# Design review: a minibinder against YceD

The target was the large ribosomal RNA subunit accumulation protein YceD from Methylococcales, or possibly one domain of it: MVMLDRIPEYVNPLSLADKRREFKGEFSLLSMQRLAGMLANCEGRVRFHLFFSKQGKLATITGEIEAEVYLECQNCLEPMLHDVRKTVQLGIINSIEEMDKLGDHLEPFVQSEDKIAFREIVEDEIILSIPDVPKHTEVCLEQILGKTENELEKGVQKESPFSILKDLKKTGV

The starting binder, 76 residues long, was: SEERRRKLRTLYRKYRRYMLYITTKFVREVGAKLAAAEAAGDRAEIARIVREEIPPFMKFERGFNEFMRELKAEIN

Predicted complex (target, then binder):
Amino acid sequence: MVMLDRIPEYVNPLSLADKRREFKGEFSLLSMQRLAGMLANCEGRVRFHLFFSKQGKLATITGEIEAEVYLECQNCLEPMLHDVRKTVQLGIINSIEEMDKLGDHLEPFVQSEDKIAFREIVEDEIILSIPDVPKHTEVCLEQILGKTENELEKGVQKESPFSILKDLKKTGV
Amino acid sequence: SEERRRKLRTLYRKYRRYMLYITTKFVREVGAKLAAAEAAGDRAEIARIVREEIPPFMKFERGFNEFMRELKAEIN
């Protein structure tokens, strides 16, 4: 009997690495709430293929993540396509102080708890691929031809992962 | 040199990931505290969090962002 890889909601990355587990799947962009708040629209899916394994004694997460996301261009405020094709190369560590133990080819993945949300591993990689100041790489045609839908862009917050703190500051005083 | 730039790019990526980790953790911990305080009607705890926990983190975030901008400029 061939078992299809179900995408677990919560996982222990170290345990998955010991078992050398492989996951291939998709998430809707709308289901990734931290990422969705950074996008011009949330239509579409993130595709991933991740391997939990070991390199020597070091547990790792490797693989590929692909998505097409729409960001607000900071020059013209119109949607721009950002094509994410990211090779994942993570070393699992207990604390950030261990970051210097990783080779140059591995980025730190801090596992401070026994269980983490699997979806967030993928979400983080997309968030990290988003430039701080998204801009069209070429001439922004909307800047040259004038603005046609600038009112619509105001409904989508285009900020770094730290932008959530601004909403928290509004909560009390 | 190209080797220096490669090492700086690696360090930049590692620190960007660290920034995301600590910010996500802080927002969730503060969010949980605020939700609990709001459910309890504890206006004093809400005010404490806003005055005592959020501003120090925002200051740290600004400093870390400036460090990251300087690091990225050295890569280019």

The binder's first helix lay across a mixed surface on the target: hydrophobic Ile96, Met99, Pro108, Ile127 and Leu128, among acidic Asp104, Glu107, Glu125 and Asp132. Both binder helices also met the target's C-terminal tail, from Pro161 onward.

All structures and effects described here were predicted by computation, and none was measured. Each design was built on and compared with the baseline, the best binder up to that point.

## The middle of the first helix

The first design was p.Leu20Asp/p.Leu34Tyr/p.Phe57Tyr. Binder Leu20 had rested against target Asp124, Ile127, Leu128 and Pro161, while Leu34 grazed target Leu168 and Phe57 met target Leu165. Carrying these substitutions, the binder was predicted to interact far more weakly than the baseline, and it could not be placed reliably. A carboxylate among hydrophobic residues and beside another acid was a plausible cause, though it was not tested alone.

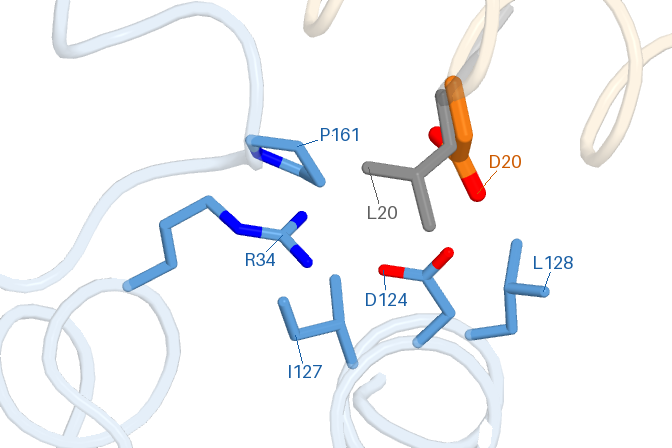
The p.Leu20Asp substitution, overlaid on the earlier pose, with the old side chain gray, the new one orange and target Asp124, Ile127 and Leu128 blue. These views use one predicted model apiece and draw its polar contacts as dashes; the text follows the consensus of the predictions, so the two can differ.

In p.Arg16Phe/p.Tyr18Phe/p.Phe57Tyr, the replaced Arg16 had hydrogen-bonded to the backbone of target Leu128 and Ile130 and paired with Asp132. Binder Tyr18 had touched target Ile96, and Phe57 target Leu165. The combination greatly weakened predicted binding and left no dependable pose. Phenylalanine could supply none of arginine's polar bonds, which may have contributed.

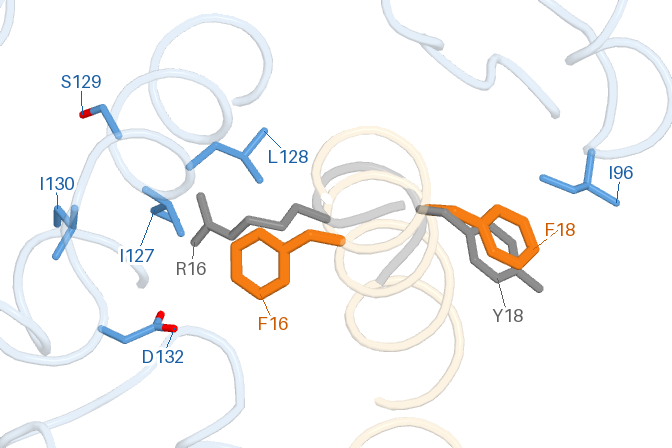
The p.Arg16Phe/p.Tyr18Phe substitutions with target Ile96, Leu128, Ile130 and Asp132.

## The loop around target Leu102

The single substitution p.Lys14Arg changed a lysine that lay against target Met99 and Pro108 and hydrogen-bonded to the backbone of Leu102. The result was predicted to be a better binder, and it became the baseline. Arg14 kept those contacts and added hydrogen bonds to the backbone of target Gly103 and Leu106. Its broad guanidinium group probably reached more of the loop's carbonyls than lysine's single amine could. Elsewhere, binder Tyr12 gained a hydrogen bond to target Asp132, while binder Arg17 lost contact with target Leu90.

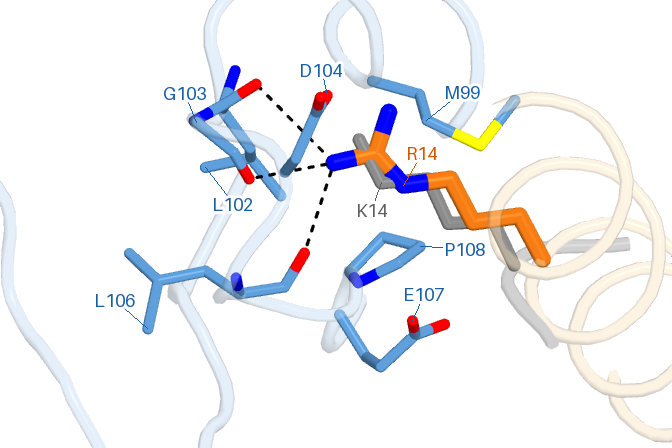
The p.Lys14Arg substitution with target Met99, Leu102, Gly103, Leu106 and Pro108.

## The second helix and the central contacts

Next, p.Met58Glu altered a second-helix residue that had no persistent target contact in the new baseline. By the model's reckoning, this variant was a far weaker binder, with no trustworthy placement. The contacts did not explain the loss.

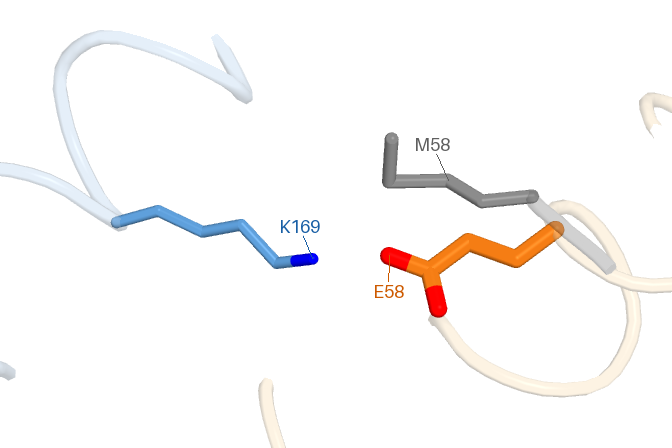
The p.Met58Glu substitution, overlaid on the earlier pose, with target Lys169.

The design p.Arg14Lys/p.Arg17Phe/p.Arg51Leu replaced three binder arginines. Arg14 had held the target loop, and Arg51 had no stable partner. Arg17 had formed salt bridges with target Glu107 and Glu125 while lying along Pro108 and Leu128. The computed effect on binding was strongly unfavorable, and no reliable pose emerged. Lost charge pairing at position 17 and a looser hold on the loop could both have contributed.

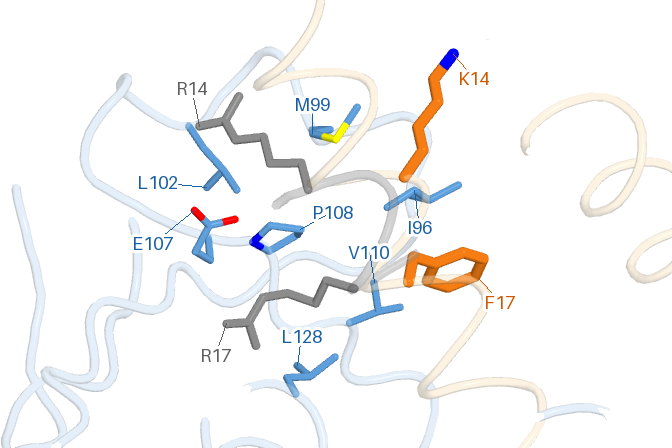
The p.Arg14Lys/p.Arg17Phe substitutions with target Met99, Leu102, Glu107, Pro108 and Leu128.

With p.Thr23Leu/p.Val50Trp/p.Phe57Leu, the changes faced the target's tail. Binder Thr23 had touched target Phe162 and Val50 target Val173, while Phe57 had no lasting contact. So altered, the binder formed a much weaker predicted interaction than the baseline. Yet Leu23 kept target Phe162, Leu57 reached target Leu165, and Trp50 met target Leu168, Lys169, Thr171 and Gly172, hydrogen-bonding to the Leu168 backbone. Binder Arg6 lost its salt bridge to target Asp104, but the contacts did not clearly account for so large a drop.

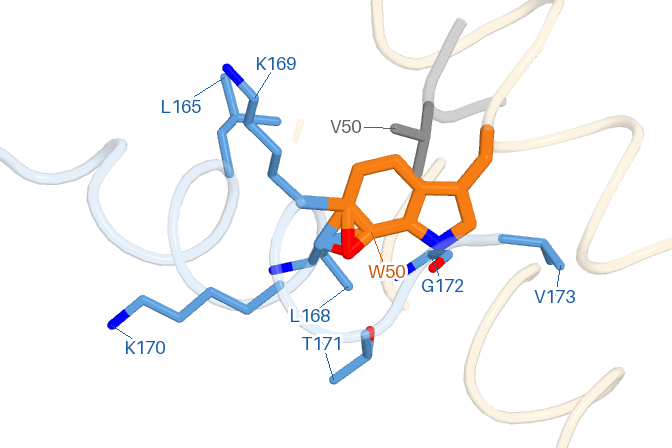
The p.Val50Trp substitution with target Leu168, Lys169, Thr171, Gly172 and Val173.

The charge reversal p.Glu38Arg affected a binder residue with no regular target partner. It had essentially no effect on predicted binding and was not kept. Arg38 only brushed target Thr171, probably too peripheral a contact to matter.

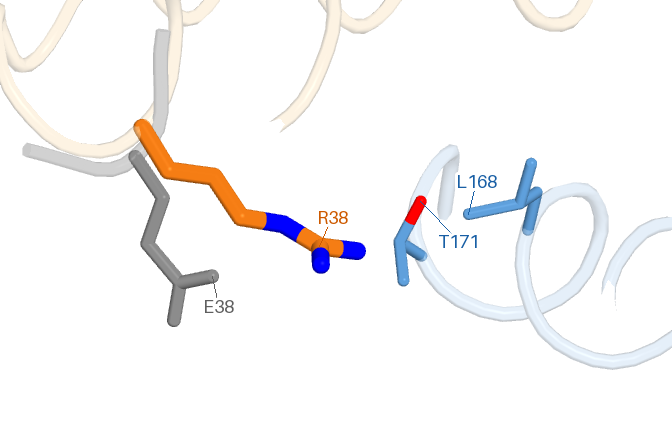
The p.Glu38Arg substitution with target Leu168 and Thr171.

The design p.Leu20Met/p.Arg28Trp/p.Ile54Trp spanned both helices. Binder Leu20 had nestled against target Asp124, Ile127 and Leu128, Arg28 had paired with target Glu120 near target Arg34, and Ile54 had no consistent contact. The prediction was of a much poorer binder, whose position remained uncertain. A disturbed fit at position 20, the lost salt bridge or the bulk of two tryptophans might each have been responsible.

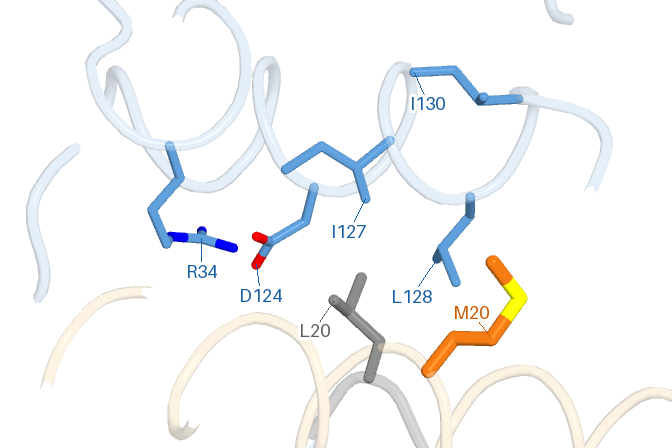
The p.Leu20Met substitution with target Arg34, Asp124, Ile127 and Leu128.

## The target loop and the edges of the site

In p.Arg14Lys/p.Ile46Trp/p.Met58Ala, only Arg14 had steadily engaged the target, including the backbone of Leu102, Gly103 and Leu106. The model judged this variant a weaker binder than the baseline. Lys14 still lay against target Met99 and Pro108 but made none of the loop hydrogen bonds, and binder Arg6 lost target Asp104. This fitted a preference for arginine at position 14, although the other substitutions could have played a part.

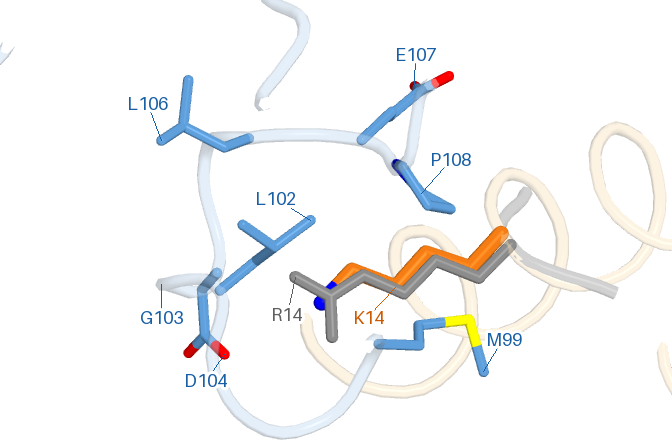
The p.Arg14Lys substitution with target Met99, Leu102, Gly103, Leu106 and Pro108.

The substitution p.Met58Phe put an aromatic ring where methionine had lacked a stable contact. Its predicted effect on binding was about neutral, and the baseline stayed. The pose shifted, but Phe58 found no lasting partner either, which probably left the ring little to contribute.

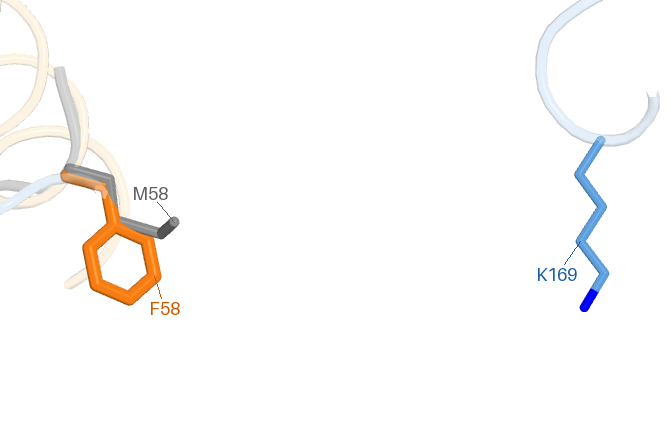
The p.Met58Phe substitution with target Lys169.

Then p.Arg14Thr shortened the binder side chain that had bonded to the backbone of target Leu102, Gly103 and Leu106. Carrying threonine, the binder made a weaker modelled interaction than the baseline. Contact with target Met99 and Pro108 survived in a shifted pose, but the loop hydrogen bonds did not. Threonine was presumably too short. Together with the lysine results, this suggested that the position needed both reach and a spread of hydrogen-bond donors.

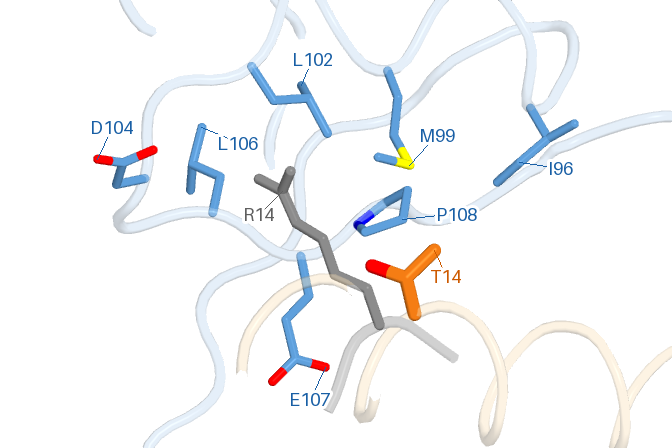
The p.Arg14Thr substitution with target Met99, Leu102, Leu106 and Pro108.

Before p.Tyr21Phe/p.Phe26Gln/p.Ile54Val, binder Tyr21 had rested on target Val110, Phe26 had skimmed target Leu165, and Ile54 had no steady partner. These substitutions weakened predicted binding. Phe21 retained target Val110, while Gln26 and Val54 made no persistent contact. The pose moved, and binder Arg6 again lost target Asp104. The missing hydroxyl, which bonded to target Ser112 in some other designs, might have mattered, but no single cause could be isolated.

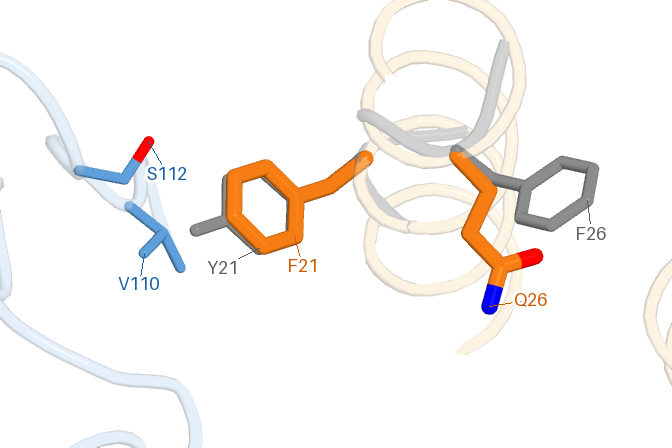
The p.Tyr21Phe/p.Phe26Gln substitutions, with the old binder overlaid on the new pose, and target Val110 and Ser112.

The substitution p.Ile46Val trimmed a second-helix residue that had not regularly touched the target. The predicted binder was on par with the baseline and was not carried forward. Val46 was equally unengaged, so the missing carbon probably went unnoticed at the interface.

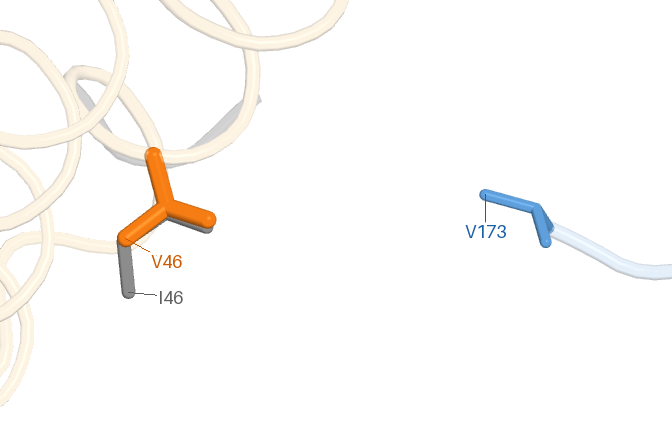
The p.Ile46Val substitution with target Val173.

## The acidic residues and the patch around target Ile96

With p.Arg16Met, the binder gave up a side chain that had bonded to the backbone of target Leu128 and Ile130 and formed a salt bridge with Asp132. By the model's estimate, it bound more weakly than the baseline. Met16 touched target Phe162 instead. Binder Lys72 picked up target Asp132, while binder Arg6 lost target Asp104. A hydrophobic contact with the tail apparently could not replace arginine's polar network.

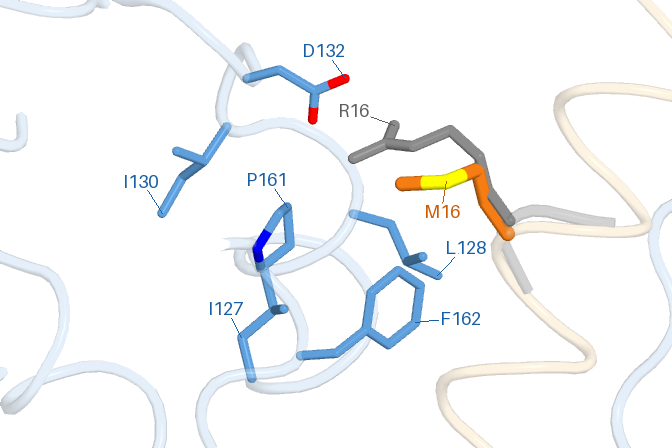
The p.Arg16Met substitution with target Leu128, Ile130, Asp132 and Phe162.

The design p.Thr10Ile/p.Tyr18Ile/p.Met58Glu changed binder Thr10, which had grazed target Asp104, Tyr18, which had touched target Ile96, and the unengaged Met58. The computed effect on binding was favorable, and all three substitutions joined Arg14 in the baseline. In a shifted pose, Ile10 settled against target Asp104, and Ile18 contacted target Ile96, Met99 and Pro108. Binder Tyr15 gained target Met99, and binder Tyr21 gained target Ile96 and a hydrogen bond to Ser112.

The compact, branched Ile18 plausibly fitted this hydrophobic patch better than tyrosine, but the gain could be assigned only to the trio. Glu58 made no stable contact. Its presence here, after a large predicted loss on its own, went unexplained and suggested that its effect depended on the accompanying substitutions.

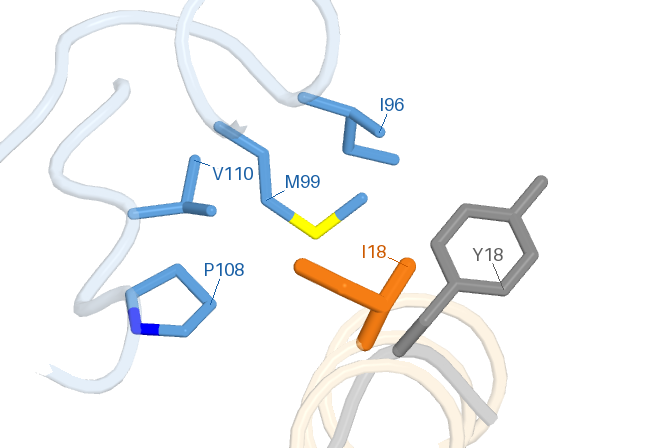
The p.Tyr18Ile substitution with target Ile96, Met99, Pro108 and Val110.

The substitution p.Arg17Met replaced an arginine that had bridged target Glu107 and Glu125 and lain against Leu90, Pro108 and Leu128, close to the like charge of target Lys86. With methionine there, the predicted interaction was far weaker than the baseline's. Met17 kept target Pro108 and Leu128 but neither salt bridge. The pose shifted, separating binder Tyr15 from target Met99 and binder Ile18 from target Pro108, and new tail contacts did not compensate. Pairing with the two glutamates seemed to outweigh any repulsion from the nearby lysine.

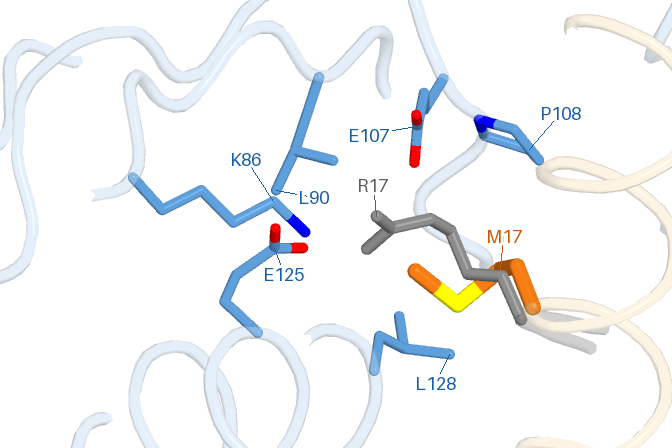
The p.Arg17Met substitution with target Lys86, Glu107, Pro108, Glu125 and Leu128.

## The interface as a whole

The best design, p.Thr10Ile/p.Lys14Arg/p.Tyr18Ile/p.Met58Glu, was predicted to bind far better than the start, with a confidently modelled interface: SEERRRKLRILYRRYRRIMLYITTKFVREVGAKLAAAEAAGDRAEIARIVREEIPPFEKFERGFNEFMRELKAEIN

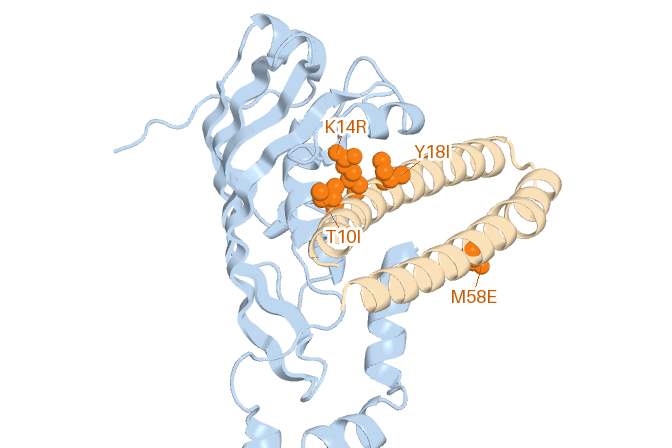
The final complex, with the target pale blue, the binder pale orange and side chains that differ from the start as orange spheres.

The predictions favored an interface carried by the binder's first helix and anchored by three arginines: Arg14 for the backbone of the target's Leu102 loop, Arg16 for the backbone at target Leu128, and Arg17 for target Glu107 and Glu125. Replacing any one alone weakened predicted binding, even where some hydrophobic contact survived.

With support only from combined substitutions, they also favored aliphatic side chains at binder positions 10, 18 and 20, facing target Asp104, the Ile96 patch and Ile127/Leu128 respectively. The best design likewise kept Tyr21 toward target Val110 and Ser112, and Arg28 toward target Glu120. The predictions argued against hydrophobic replacements for the arginines and, less directly, against an acid at position 20. Extra bulk on the second helix and added contacts with the target's tail brought no predicted gain.